The target is a DUF2171 domain-containing protein from Hyphomicrobiales.

Target sequence: MVRADQIREDMEIVGNDGEHVGIVDGIDPDGEIKISRSDTPDRLHHFLPLATVEFVDDRVHLNRTSTRAMAEWR

Starting antibody Fv, numbered sequentially along each chain: VH: QVHLVQSGAEVKEPGSSVTVSCKASGGTFDFPIVSWVRQAPGQGLEWMGGILTLVGVATSAQRFQGRVTFTADESTTTVYMDLSSLRSDDTAVYYCARLRAEDDEEDGRTIQIGFDSWGQGTLVTVSS VL: EIVMTQSPATLSLSSGERATLSCRASRSVGRNVAWYQQKPGQAPRLLIYDASTRATGFSARFAGSGSGTEFTLTISSLQSEDSAIYYCQQHEYALISTFGQGTKVEIK

All structures and binding effects here come from computation rather than measurement.

## Step 1: Heavy position 103

The heavy Asp103Pro variant is predicted to bind more tightly than the starting design. In CDR-H3, Asp103 forms a salt bridge with target Arg37 and a hydrogen bond to the His45 backbone. Proline gives up both and packs against target Arg37 and Leu44, while heavy Thr110 also reaches Leu44. Its ring may steady the loop enough to outweigh the lost bonds. This variant becomes the baseline.

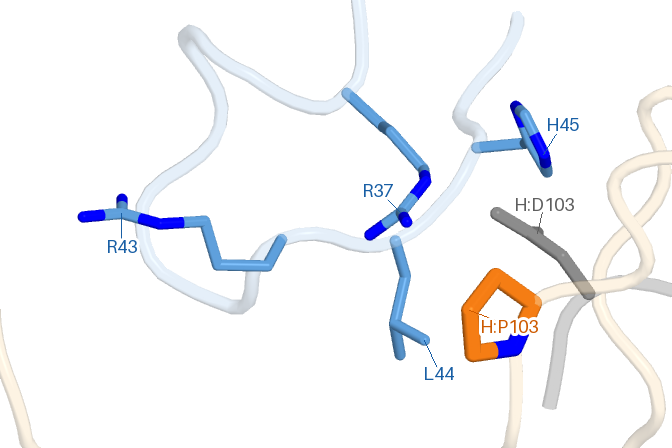
Heavy Asp103Pro near target Arg37, Leu44 and His45, with the old side chain gray, the new one orange and target residues blue. These views use one predicted model apiece and draw its polar contacts as dashes; some don't hold up in repeat predictions, and the text doesn't count them.

## Step 2: Heavy positions 103 and 104

Introducing heavy Pro103Ala and Asp104Tyr is predicted to lower binding. Alanine keeps proline's contacts with target Arg37 and Leu44, and tyrosine, like the aspartate it replaces, only grazes target His45. A more flexible loop could be the cost, but the two mutations cannot be judged separately. Neither is kept.

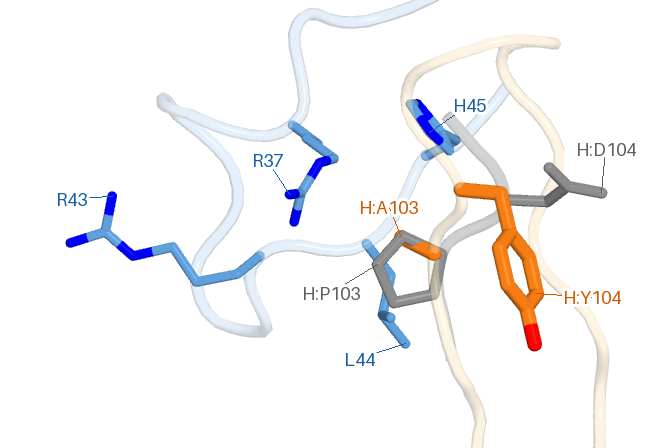
Heavy Pro103Ala and Asp104Tyr near target Arg37, Leu44 and His45.

## Step 3: Heavy position 103

With heavy Pro103Glu, the prediction is weaker binding. Glutamate forms a salt bridge with target Arg37 and hydrogen bonds with His45, but the packing on Leu44 disappears and heavy Glu105 loses its own bridge to Arg37. The two acids may compete for one arginine. Proline stays.

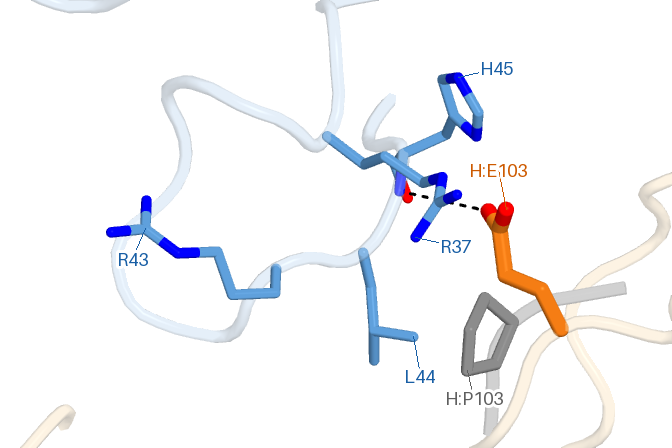
Heavy Pro103Glu near target Arg37, Leu44 and His45.

## Step 4: Light position 95

After light Leu95Tyr, computed affinity holds. In CDR-L3, leucine rests on target Ala71. Tyrosine adds packing against target His46, Met70 and Trp73, and hydrogen bonds to Asp42, His46 and Trp73. These bring no clear gain, perhaps because burying polar groups means stripping away their water. The baseline keeps leucine.

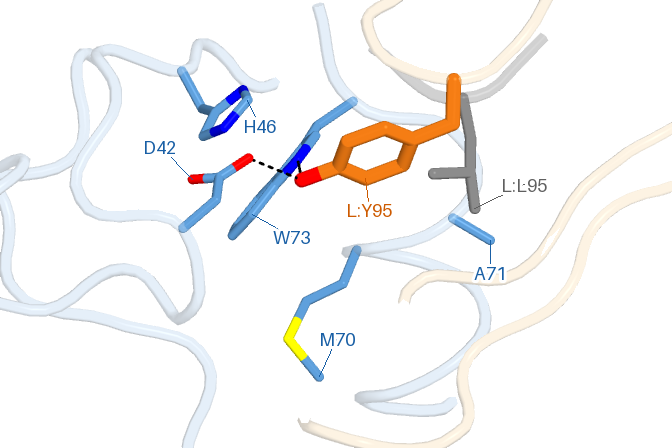
Light Leu95Tyr among target Asp42, His46, Met70, Ala71 and Trp73.

## Step 5: Heavy position 105

In silico, the heavy Glu105Ser variant's affinity declines relative to the baseline. This CDR-H3 glutamate packs against target Arg37 and supplies the only salt bridge to it. Serine, short and uncharged, makes no lasting target contact, which suggests that the charge pair matters. Glutamate stays.

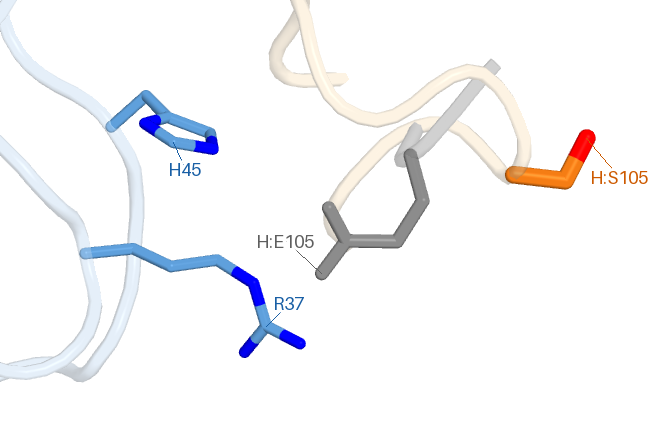
Heavy Glu105Ser near target Arg37 and His45.

## Step 6: Light position 95

The light Leu95Trp variant is expected to bind far less tightly than the baseline. Tryptophan packs on target Ala71, as leucine does, and adds a hydrogen bond to its backbone, so the contacts do not explain the drop. Since tyrosine is tolerated, the broader double ring may simply fit poorly. Leucine remains.

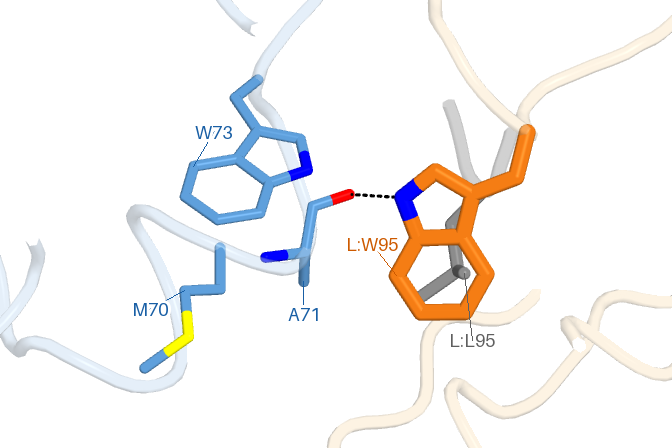
Light Leu95Trp near target Met70, Ala71 and Trp73.

## Step 7: Heavy position 59

Introducing heavy Thr59Asp is expected to leave binding intact. This CDR-H2 threonine only brushes target Ala71. Aspartate sits more firmly against it, but an alanine offers the new charge no partner. The mutation is not carried forward.

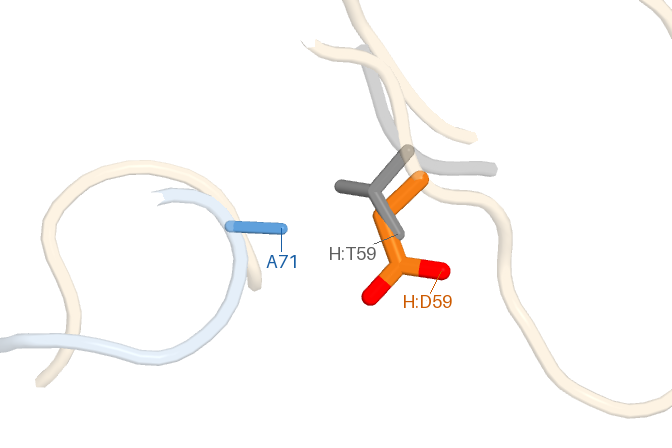
Heavy Thr59Asp beside target Ala71.

## Step 8: Light position 30

With light Gly30Arg, the prediction is stronger binding. The CDR-L1 glycine has no stable target contact, whereas arginine packs against target Arg74. This brings two positive charges together, and light Glu92 loses its salt bridge to Arg74. Arginines can nevertheless stack through their flat ends, and the added packing may outweigh those costs. Light Arg30 joins the baseline.

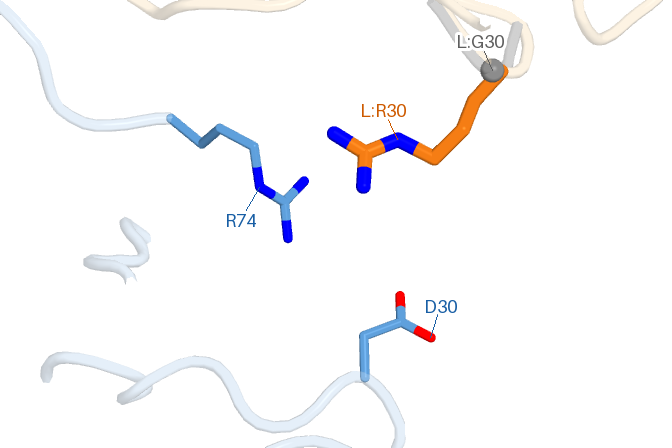
Light Gly30Arg near target Asp30 and Arg74.

## Step 9: Light position 94

As a result of light Ala94Leu, predicted affinity falls sharply. Both residues make a backbone-to-backbone hydrogen bond from CDR-L3 to target Trp73. Leucine also packs on target His46, and light Glu92 regains its bridge to Arg74. Those gains cannot explain the loss, though a larger side chain may crowd this close backbone pairing. Alanine stays.

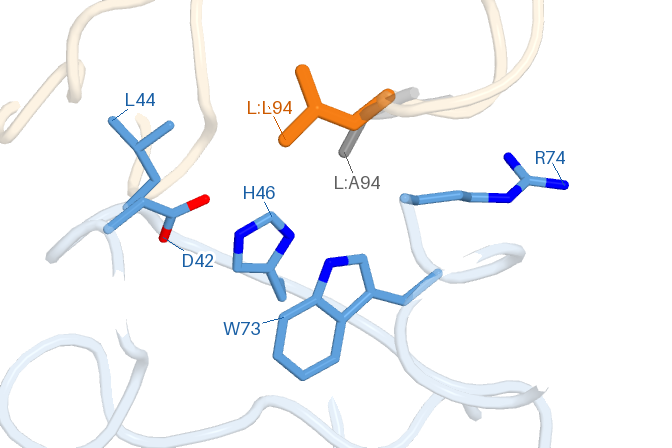
Light Ala94Leu near target His46, Trp73 and Arg74.

## Step 10: Heavy position 103

In silico, the heavy Pro103Thr variant's affinity falls below the baseline's. Threonine still packs on target Arg37, but both it and heavy Thr110 lose contact with Leu44. Light Leu95 and Ile96 also come away from target Ala71 and Glu72. Proline, which is retained, may help position the wider interface.

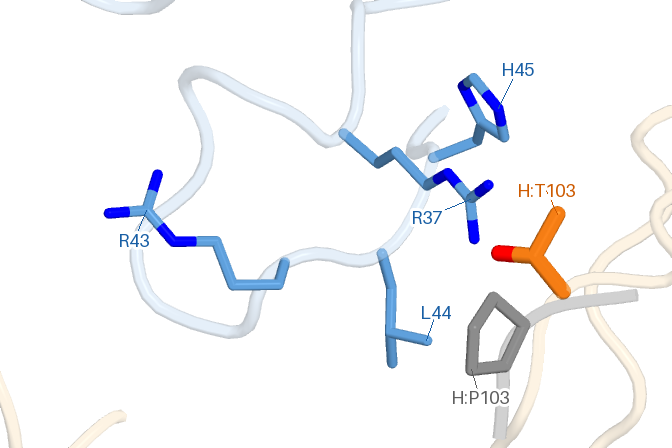
Heavy Pro103Thr near target Arg37, Leu44 and His45.

## Step 11: Heavy position 57

The heavy Val57Ile variant is expected to bind about as well as the baseline. Both CDR-H2 side chains lie against Thr67, Met70 and Ala71 on a target helix. Valine apparently covers this largely nonpolar patch already, and it stays.

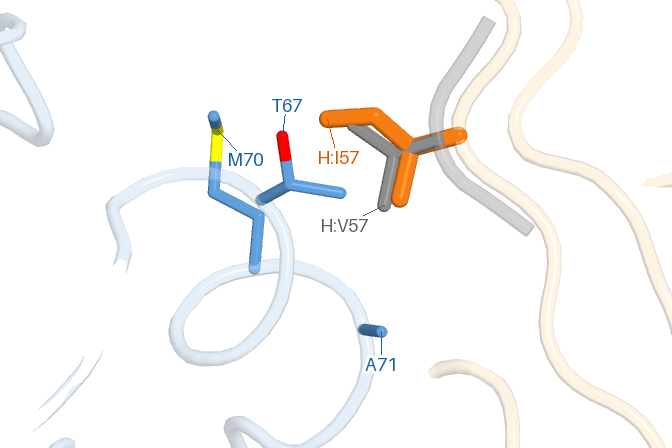
Heavy Val57Ile against target Thr67, Met70 and Ala71.

## Step 12: Light position 93

Introducing light Tyr93Arg is predicted to leave binding about the same. The CDR-L3 tyrosine packs on target Arg74. Arginine keeps that contact, reaches target Pro49, Glu72 and Trp73, and forms a salt bridge with Glu32. Repulsion from Arg74 and lost packing by heavy Leu52 and light Ile96 may cancel the gains. The baseline keeps tyrosine.

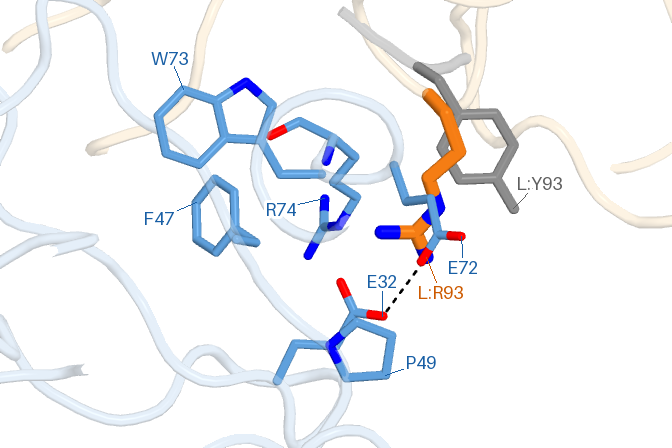
Light Tyr93Arg among target Glu32, Pro49, Glu72, Trp73 and Arg74.

## Step 13: Heavy position 33

With heavy Ile33Val, the prediction is much the same binding. This CDR-H1 isoleucine only skims target Asp42, and the shorter valine has no lasting contact. Heavy Leu52 also slips off target Pro41, at little apparent cost. Isoleucine remains.

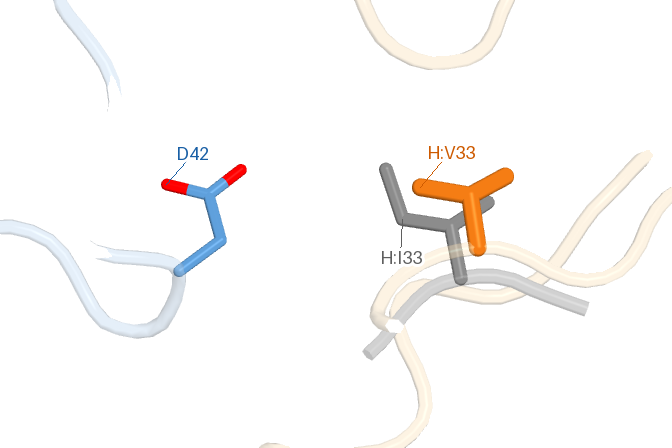
Heavy Ile33Val near target Asp42.

## Step 14: Light position 30

As a result of light Arg30Ile, computed affinity decreases. Isoleucine hardly reaches target Arg74. Removing the like-charge pairing and restoring light Glu92's salt bridge to Arg74 do not compensate. Taken with the glycine result, this suggests that arginine's reach matters here, and it is kept.

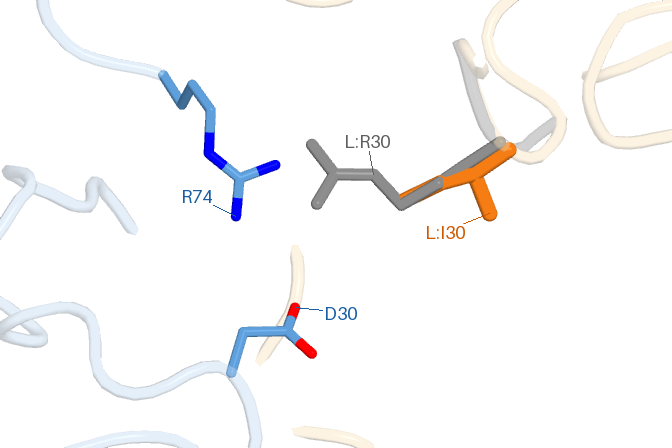
Light Arg30Ile near target Asp30 and Arg74.

## Step 15: Heavy positions 54 and 112

In silico, heavy Leu54Ile with Gln112Lys improves affinity over the baseline. In CDR-H2, isoleucine packs on target Pro41, which leucine only grazes by this stage. In CDR-H3, neither glutamine nor lysine makes a stable target contact. Closer nonpolar packing is a plausible cause, but neither mutation is tested alone. Both enter the baseline.

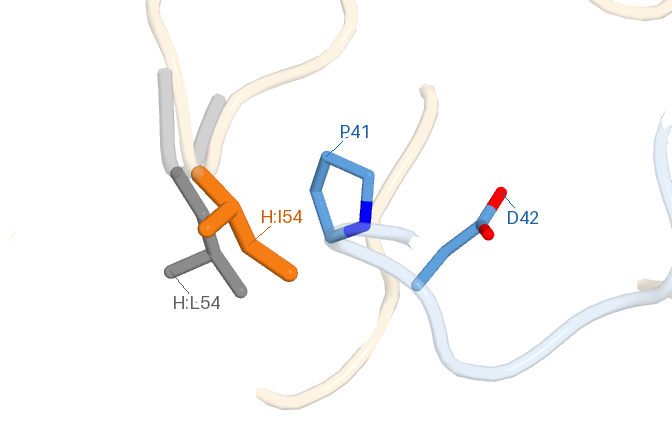
Heavy Leu54Ile near target Pro41 and Asp42.

## Step 16: Heavy position 108 and light position 93

The variant with heavy Gly108Asp and light Tyr93Gly is predicted to bind less tightly than the baseline. In CDR-H3, aspartate turns a glancing contact with target Lys34 into a salt bridge. Meanwhile, light Gly93 gives up tyrosine's packing on target Arg74, and light Glu92 loses its packing there too. That loss may dominate, although either mutation could be responsible. Both are dropped.

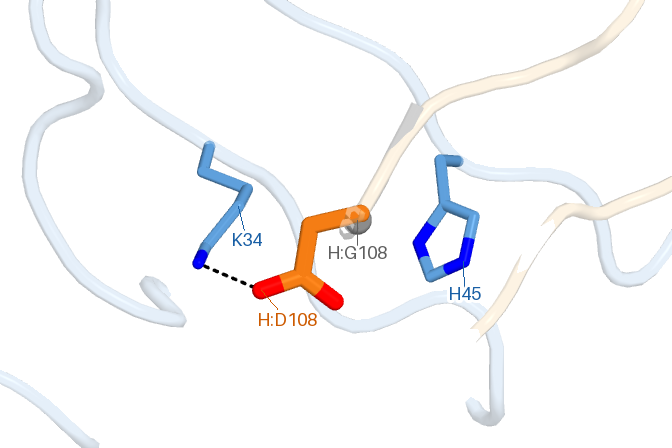
Heavy Gly108Asp near target Lys34 and His45.

## Step 17: Heavy position 109

Introducing heavy Arg109Trp is expected to lower binding. The CDR-H3 arginine only brushes target His45, and tryptophan does little more against His45 and Phe47. Heavy Gly108 gains a backbone hydrogen bond to target Lys34, so the contacts leave the decline unexplained. Arginine stays.

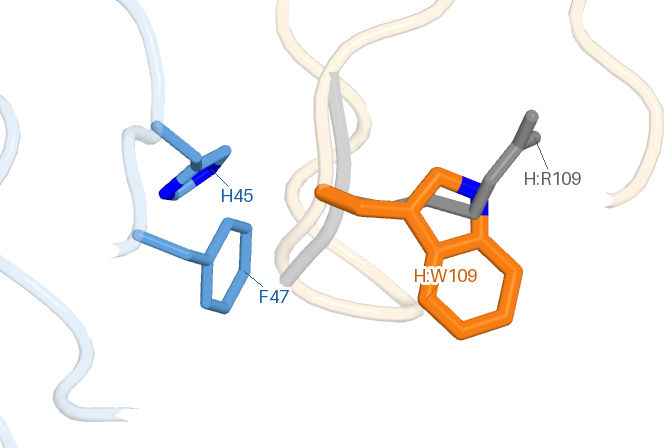
Heavy Arg109Trp near target His45 and Phe47.

## The resulting design

The best design comes from step 15 and carries heavy Leu54Ile, Asp103Pro and Gln112Lys, plus light Gly30Arg. It is predicted to bind far better than the starting antibody, with a confidently modelled interface. In this model, light Arg30 also forms a salt bridge with target Asp30, another possible reason arginine suits that position.

Final sequence: VH: QVHLVQSGAEVKEPGSSVTVSCKASGGTFDFPIVSWVRQAPGQGLEWMGGILTIVGVATSAQRFQGRVTFTADESTTTVYMDLSSLRSDDTAVYYCARLRAEPDEEDGRTIKIGFDSWGQGTLVTVSS VL: EIVMTQSPATLSLSSGERATLSCRASRSVRRNVAWYQQKPGQAPRLLIYDASTRATGFSARFAGSGSGTEFTLTISSLQSEDSAIYYCQQHEYALISTFGQGTKVEIK

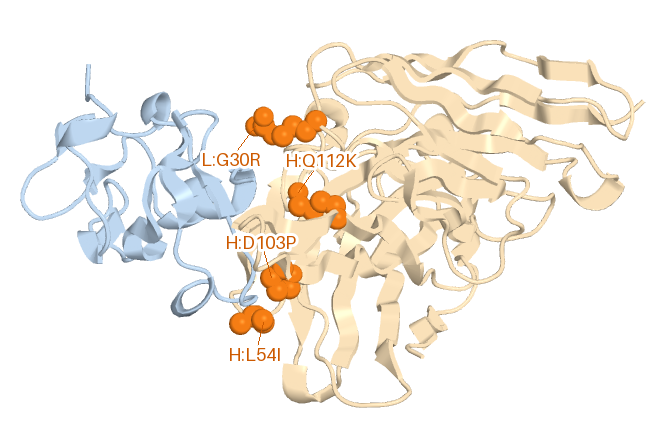
The final complex, with the target pale blue, the binder pale orange and side chains that differ from the start as orange spheres.

## What this target wants

On the heavy chain, the predictions favor proline at 103 against target Arg37 and Leu44, and glutamate at 105 to pair with Arg37. Heavy Thr110 supports them by packing on Leu44 and bonding to the His45 backbone. Nonpolar side chains cover the rest: heavy Leu52, Ile54 and Val55 on target Pro41, heavy Pro32 on Asp42, and valine or isoleucine at heavy 57 on Thr67, Met70 and Ala71.

On the light chain, they favor packing around the target's C-terminus. Light Arg30, Glu92 and Tyr93 surround target Arg74, with arginine also tolerated at 93. A small alanine suits light 94, where the backbone pairs with target Trp73, and light Ile96 rests on Glu72.

The predictions argue against replacing heavy Pro103 or light Arg30, putting serine at heavy 105, and adding bulk through leucine at light 94 or tryptophan at light 95 or heavy 109. Extra hydrogen bonds and salt bridges often bring no computed gain here, so each is best weighed against the packing it might disturb.